# Nanobody swaps against a clostridial Stage 0 sporulation protein A homolog

The target is the Stage 0 sporulation protein A homolog from Clostridia, possibly a single domain of it.

Target sequence: MLRPGIKILVIEDDPNSARLLHDLLTRQGAIVVCENNGPAAMARIEKENFDLILLDLRLPGQNGFVVAEHLRRHPASANLPIIVISAFADRQNRLRAYEAGADIFLSKPIDVQELLLIIKNQVDRKFFKGSVNWAP

Starting nanobody, numbered sequentially like the target: QVQLQESGGGLVQPGGSLRLSCAASGSIVSVLSVGWYRQTPGNQRELVATITRDGIPFYADSLKGRFTISRENAENTVYLQMNSLKPEDTAIYYCKYRIAISLYRAVDYWGQGTQVTVSS

Modelled complex:
Amino acid sequence: MLRPGIKILVIEDDPNSARLLHDLLTRQGAIVVCENNGPAAMARIEKENFDLILLDLRLPGQNGFVVAEHLRRHPASANLPIIVISAFADRQNRLRAYEAGADIFLSKPIDVQELLLIIKNQVDRKFFKGSVNWAP
Amino acid sequence: QVQLQESGGGLVQPGGSLRLSCAASGSIVSVLSVGWYRQTPGNQRELVATITRDGIPFYADSLKGRFTISRENAENTVYLQMNSLKPEDTAIYYCKYRIAISLYRAVDYWGQGTQVTVSS
Repeated sequence: MLRPGIKILVIEDDPNSARLLHDLLTRQGAIVVCENNGPAAMARIEKENFDLILLDLRLPGQNGFVVAEHLRRHPASANLPIIVISAFADRQNRLRAYEAGADIFLSKPIDVQELLLIIKNQVDRKFFKGSVNWAP
Repeated sequence: QVQLQESGGGLVQPGGSLRLSCAASGSIVSVLSVGWYRQTPGNQRELVATITRDGIPFYADSLKGRFTISRENAENTVYLQMNSLKPEDTAIYYCKYRIAISLYRAVDYWGQGTQVTVSS
């Protein structure tokens, strides 16, 4: 269960996936804004305050990494938690996601309970960090 | 085929500690995440701790910092160190490995469960 009023930006180009994430997270008490591209996401960040960003890297290796880099360069989003979600989860893509500014990388297919737990931890305990091991 | 071997459960007094382990064997190609769940009678399984593919742990608030999940990559083994145990921690504990079988498909493997009983 998420703290009521947590505001989440979901960046997802597939409308069905965006709707599912929206419905899941709002049922948990979050306020959810969905955008389907980087420029729209940046425009939204200039107008509203967010607590966390979910970024789907649906397109292989190009748009999602650039979006993460833009989010980290923009003052309104530079310090927001960024959770990247991708089916393309080989070691190189995971490393590139972290280099682009992701805090957490989640491999598709996503476990709903795991996603909710991770979101809660990121918004409730921004200073707590677990061990990070390099992937084999 | 992946097989999970859980161990470390048992009876313990309040305030005591237990270390659960879950070793995975078989055709393990890519582990996406590992989680520990617990279940009391009449209730759904509850995720209490998870560790991501990159080794980052996350915990349910109900644990209040008392549990630690860790992973031994060389052996495909995950541990749950449980300290300061309370009667409310009494449950069957299950490990779950989520393993990729292709680009968009994964399979969840569950342990058979190990009983943890904290009695006073």

All structures and binding effects here are computed rather than measured.

## Y104F

Benchmarked against the starting sequence, Y104F ranks far lower for predicted binding. The binder's Tyr104, in CDR3, rests against target Ala87, while the Phe mutant has no reliable docking position. Only a hydroxyl is removed, and it has no evident hydrogen bond to the target, so the contacts don't explain the drop. The parent sequence stays.

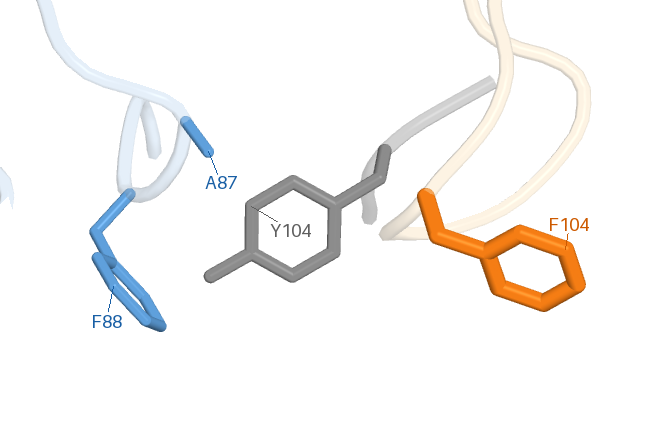
Y104F overlaid on the parent's pose near target Ala87 and Phe88, with the old side chain gray, the new one orange and target residues blue. Here and below, any dashes link polar atoms that lie close in one sampled model; the text follows the consensus of the predictions, so the two can differ.

## I56L + P57T

Predicted effect on affinity of I56L + P57T: beneficial. In CDR2, Leu56 lies against target Ile104 just as Ile56 does, and neither Pro57 nor Thr57 keeps a steady hold on the target. Leucine may fit that greasy strand residue better, or losing proline may relax the backbone, but neither swap is tested alone. This mutant becomes the parent sequence.

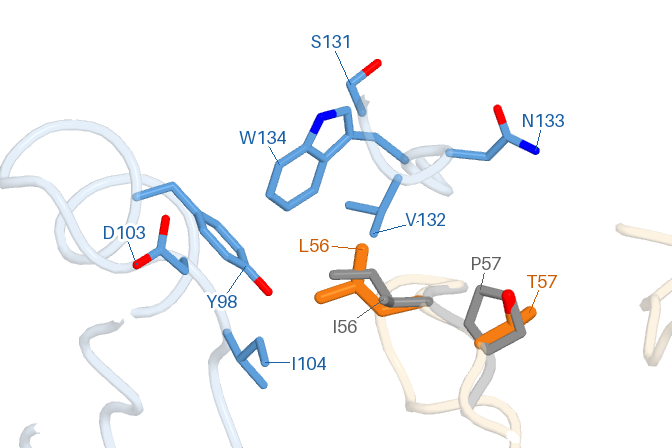
I56L + P57T, with target residues including Tyr98, Asp103 and Ile104.

## L32R + L56G

From what the model says, L32R + L56G likely diminishes binding sharply. In the parent, CDR1's Leu32 only grazes target Ser107, Lys108 and Pro109, while Leu56 covers target Ile104. The mutant can't be placed with confidence. Glycine removes a hydrophobic side chain and arginine brings positive charge toward the target's lysine, so either could be responsible. Both are dropped.

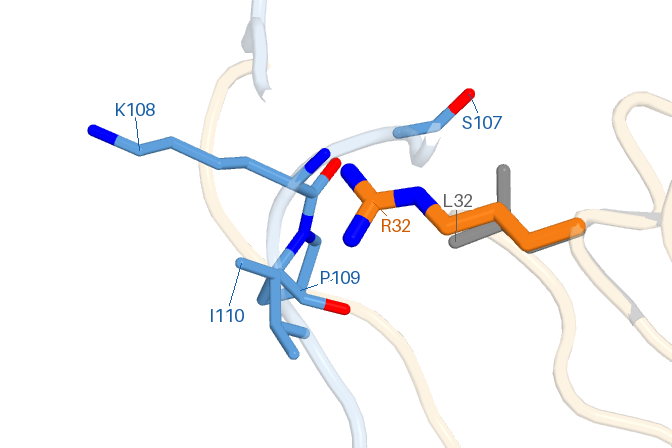
L32R overlaid on the parent's pose, beside target Ser107, Lys108, Pro109 and Ile110.

## R53D

Binding with R53D is predicted to hold about level. The binder's Arg53, in CDR2, hydrogen-bonds to target Ser107 and the Ala89 backbone, but also presses against the like-charged Arg94. Asp53 trades those hydrogen bonds for a salt bridge to Arg94.

The pose shifts too. Binder Asp54 loses its own bridge to Arg94, and Leu56 leaves target Ile104. Meanwhile, binder Leu32 reaches Arg94, and framework Tyr37 and the Arg45 backbone hydrogen-bond to target Asp111 and Gln113, respectively. Gains and losses seem to cancel, and the parent keeps Arg53.

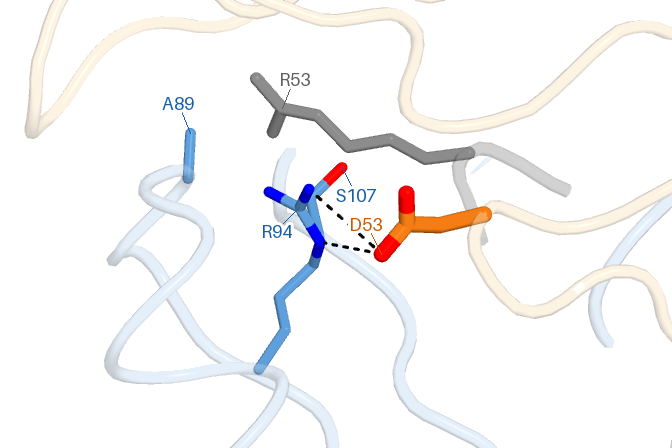
R53D with target Ala89, Arg94 and Ser107.

## G55Y + A106L

Against the parent sequence, G55Y + A106L ranks far lower in predicted binding. Gly55 in CDR2 has no lasting target contact, and Ala106 in CDR3 sits against target Pro109. With both enlarged, no convincing complex emerges. Tyrosine might disfavor a turn that glycine allows, or leucine might crowd Pro109. The pair can't tell us which, and neither is kept.

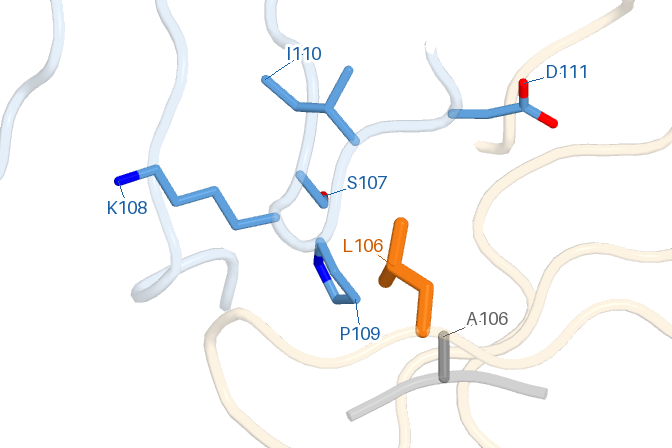
A106L overlaid on the parent's pose, next to target residues Ser107 through Asp111.

## L56G + Y59N

Expected effect on affinity of L56G + Y59N: strongly detrimental. The parent's CDR2 uses Leu56 against target Ile104 and the Tyr59 backbone to hydrogen-bond with target Asn121. The mutant finds no dependable pose. Asparagine could in principle make the same backbone bond, and L56G also appears in an earlier steep drop, which casts suspicion on the glycine without isolating it. The parent is unchanged.

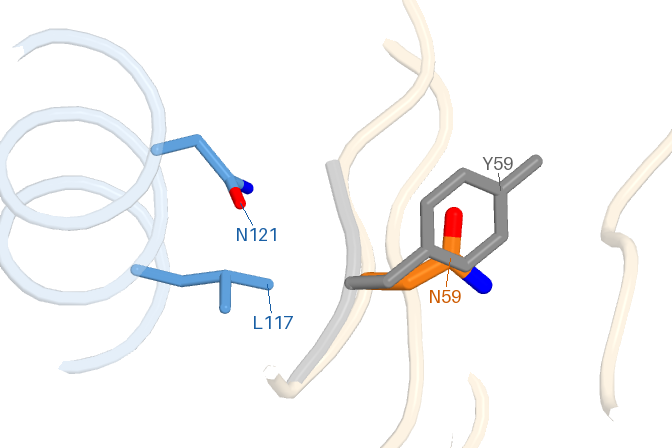
Y59N with target Leu117 and Asn121.

## L32F + Y59D

The model suggests L32F + Y59D likely weakens binding a great deal. The parent's light Leu32 contact with target Ser107 to Pro109, and its Tyr59 backbone bond to target Asn121, give way to an uncertain pose. Phenylalanine may be too bulky, or Tyr59's ring may help hold its own backbone in place. Both positions have now featured in other large drops, always with a partner swap. Neither change is carried forward.

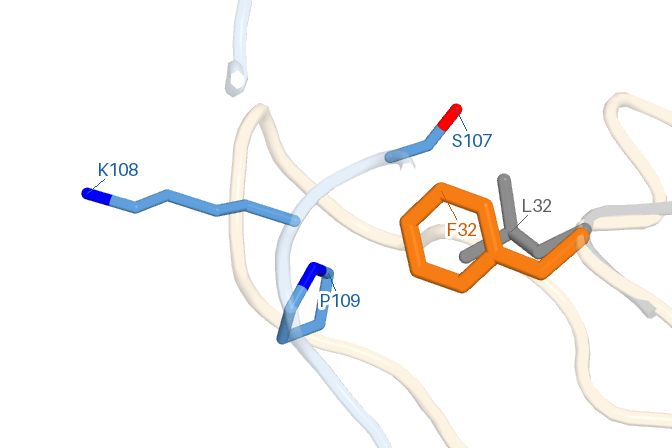
L32F overlaid on the parent's pose, beside target Ser107, Lys108 and Pro109.

## S33E + F58L

Binding with S33E + F58L worsens severely in the prediction. CDR1's Ser33 hydrogen-bonds to target Glu114, and CDR2's Phe58 nestles among target Ile104, Leu117, Ile118 and Asn121. The mutant has no trustworthy binding mode. Each swap offers a plausible cause: glutamate replaces a hydrogen-bond donor with a charge that should repel Glu114, and leucine covers less of a broad hydrophobic patch. Ser33 and Phe58 stay.

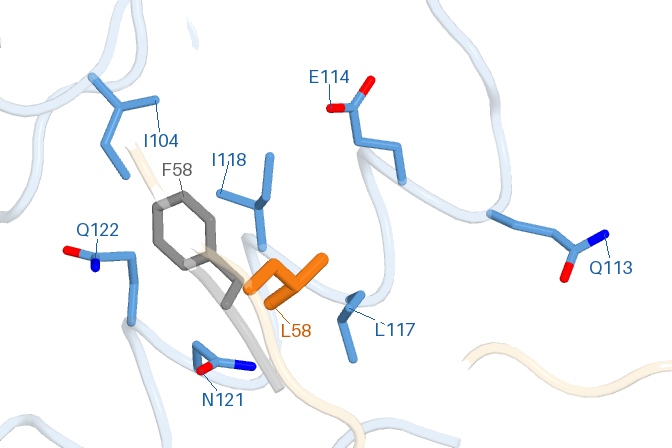
F58L overlaid on the parent's pose, among target residues including Ile104, Leu117, Ile118 and Asn121.

## I101L + R105P

Compared with the parent sequence, I101L + R105P ranks much lower for computed binding. Both are CDR3 swaps with little direct contact. Position 101 has no steady target partner either way, Arg105 brushes target Pro109, and Pro105 brushes Lys108 and Pro109.

The larger changes are elsewhere. Binder Ser33 loses its hydrogen bond to target Glu114, and Arg53 loses its bonds to target Ala89 and Ser107. New contacts (binder Leu32 with Ala89, Tyr37 with Asp111, and Arg45 with Gln113) apparently don't compensate. Proline reshaping the loop is one possible cause, though it isn't tested alone. The parent stands.

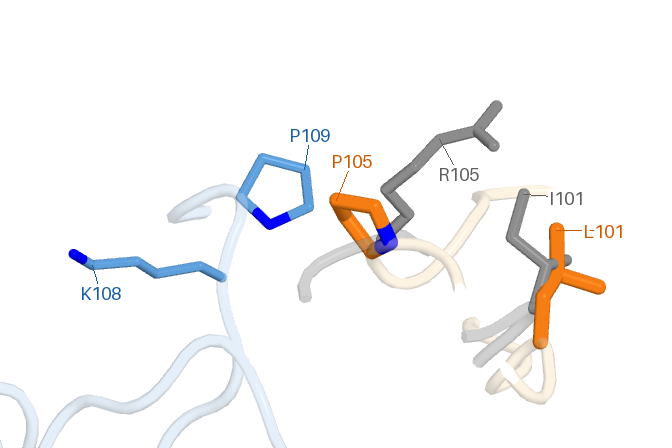
I101L + R105P near target Lys108 and Pro109, with the parent binder overlaid on the mutant's pose.

## T50L

Modelled effect on affinity of T50L: beneficial. CDR2's Thr50 hydrogen-bonds to target Glu114, whereas Leu50 lies against both Glu114 and Ile118. Binder Leu47 now contacts Glu114 as well, and CDR3 gains salt bridges from Lys96 to Glu114 and from Arg98 to target Asp111.

A likely reading is that leucine extends the hydrophobic contact along the target helix, while lysine takes over as a polar partner for Glu114. Giving up a hydrogen bond can pay when a neighbor satisfies the group left behind. As a lone swap, T50L earns the credit and joins the parent sequence.

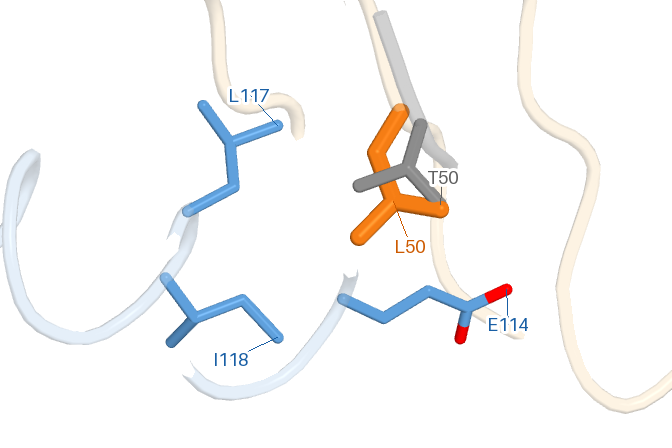
T50L with target Glu114, Leu117 and Ile118.

## S102N

According to the model, S102N likely has little effect on binding. Neither serine nor asparagine at this CDR3 position engages the target steadily. Binder Tyr104 slips off target Ala87 at no apparent cost, suggesting that this contact contributes little. The parent keeps Ser102.

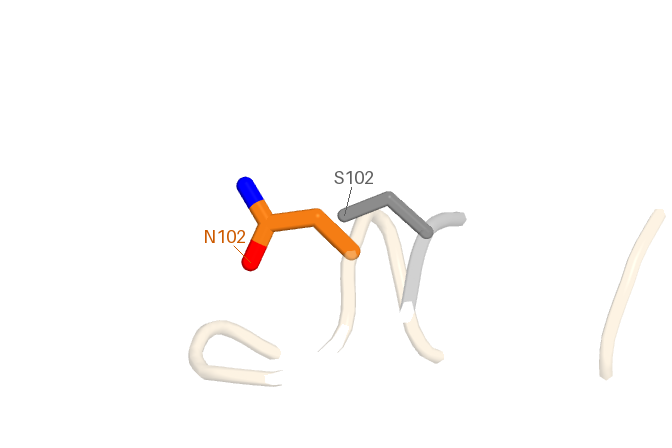
S102N, with no target residue close enough to be drawn.

## L32I + D54L

Binding with L32I + D54L is expected to worsen drastically. In the current parent, Leu32 rests on target Ser107. CDR2's Asp54 tucks against target Arg94 and Tyr98, with a salt bridge to the first and a hydrogen bond to the second. The mutant yields no credible pose. Leucine can make neither polar interaction, so D54L is a natural suspect, but isoleucine's different branching at position 32 could matter too. Both are discarded.

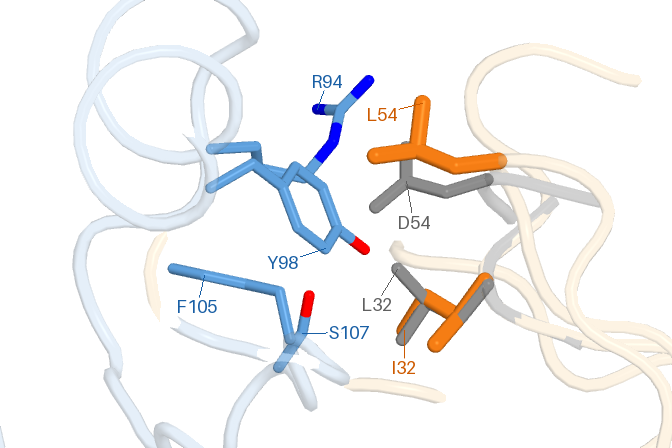
L32I + D54L overlaid on the parent's pose, with target Arg94, Tyr98, Phe105 and Ser107.

## L103E + Y104E

Benchmarked against the parent sequence, L103E + Y104E ranks higher for predicted binding. The old CDR3 residues both lean on target Ala87. Glu103 only skims target Ala87, Lys108 and Pro109, and Glu104 just reaches Pro109.

No new salt bridge appears, so direct contacts don't account for the gain. Glutamates may suit a solvent-exposed edge near the positive Lys108. Position 104 evidently needn't be aromatic in this setting, which leaves the Y104F result unexplained. Both swaps enter the parent sequence.

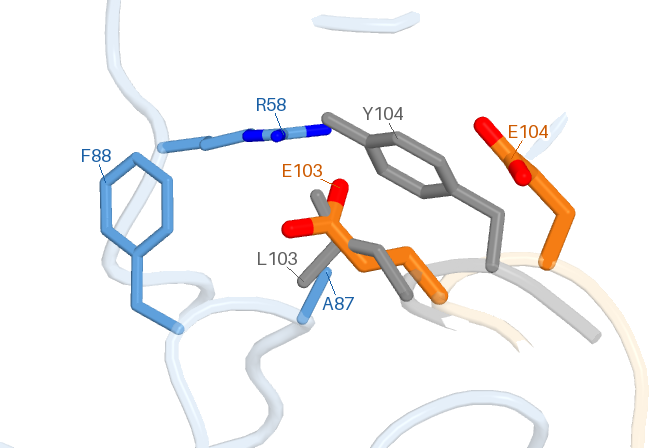
L103E + Y104E with target Arg58, Ala87 and Phe88.

## T52L

Predicted effect on affinity of T52L: essentially none. CDR2's Thr52 makes only glancing contact with target Ile118, while Leu52 settles against target Leu106 and Ile118. However, binder Asp54 loses its packing and salt bridge with target Arg94. The extra hydrophobic contact probably offsets that loss and no more, so Thr52 stays.

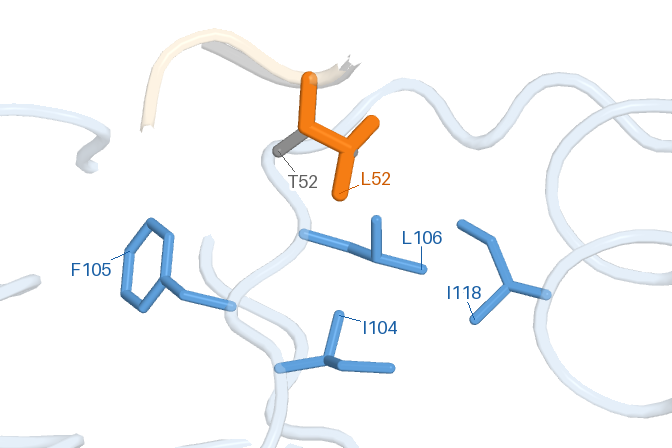
T52L with target Ile104, Phe105, Leu106 and Ile118.

## L50T + D54E

Going by the model, L50T + D54E likely diminishes binding. Thr50 regains its hydrogen bond to target Glu114 but gives up leucine's contact with Ile118. Glu54 preserves the salt bridge to target Arg94 and the hydrogen bond to Tyr98, though it no longer packs against Arg94.

The pose moves, separating binder Phe58 from target Ile104, Tyr59 from Asn121, and Lys96 from Glu114. Framework hydrogen bonds form instead, from Tyr37 to target Asp111 and from the Arg45 and Leu47 backbones to target Gln113. Undoing T50L plausibly explains some of the loss, although the longer Glu54 may contribute. Neither swap is kept.

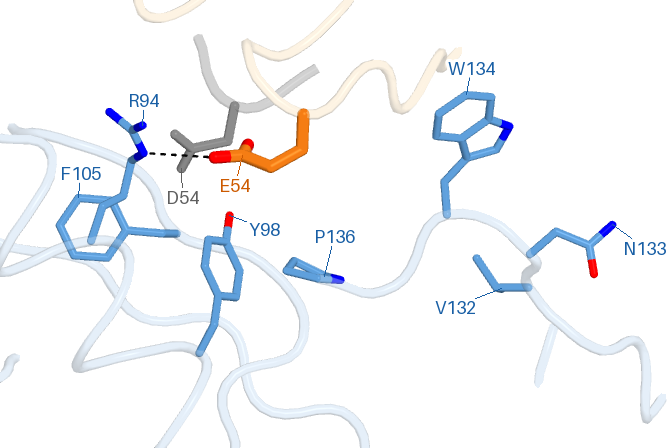
D54E with target residues including Arg94, Tyr98 and Phe105.

## What the predictions favor

The best design carries T50L + I56L + P57T + L103E + Y104E. It ranks far above the start for predicted binding, with a confidently modelled interface.

Final sequence: QVQLQESGGGLVQPGGSLRLSCAASGSIVSVLSVGWYRQTPGNQRELVALITRDGLTFYADSLKGRFTISRENAENTVYLQMNSLKPEDTAIYYCKYRIAISEERAVDYWGQGTQVTVSS

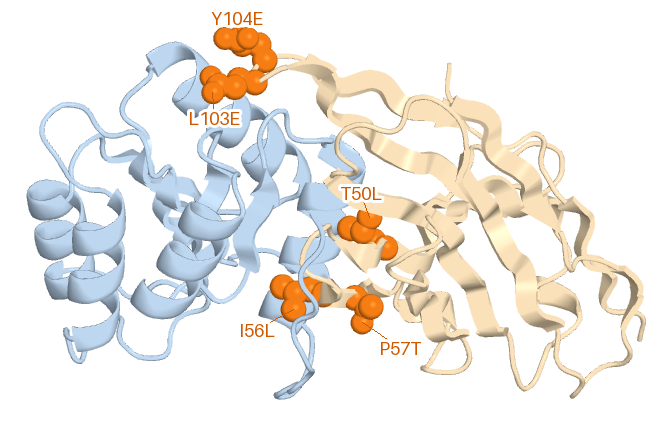
The final complex, with the target pale blue, the binder pale orange and side chains that differ from the start as orange spheres.

The predictions favor hydrophobic cover for target Ile104, Leu117 and Ile118, supplied by binder Leu47, Leu50, Leu56 and Phe58. Leucine at 50 has the clearest support, while another at 52 brings no net gain.

Around that patch, the target's polar groups want complementary partners. Its Glu114 and Asp111 suit the binder's Ser33 hydroxyl and positive Lys96 and Arg98. Its Arg94 and Tyr98 suit a short acid at binder position 54, and its Lys120 pairs with binder Asp61. The binder's Tyr59 backbone meets target Asn121, and small Ala106 fits against target Pro109. Glutamates at binder positions 103 and 104 are favored together, despite little contact.

The predictions argue for avoiding glycine at binder position 56, a smaller residue at 58, an acid at 33, a hydrophobe at 54, bulk at 55 or 106, proline at 105, and the replacements tried for Leu32 and Tyr59. These warnings all come from paired swaps, so each is individually unproven. Y104F shows that even a conservative swap on its own can upset the modelled complex.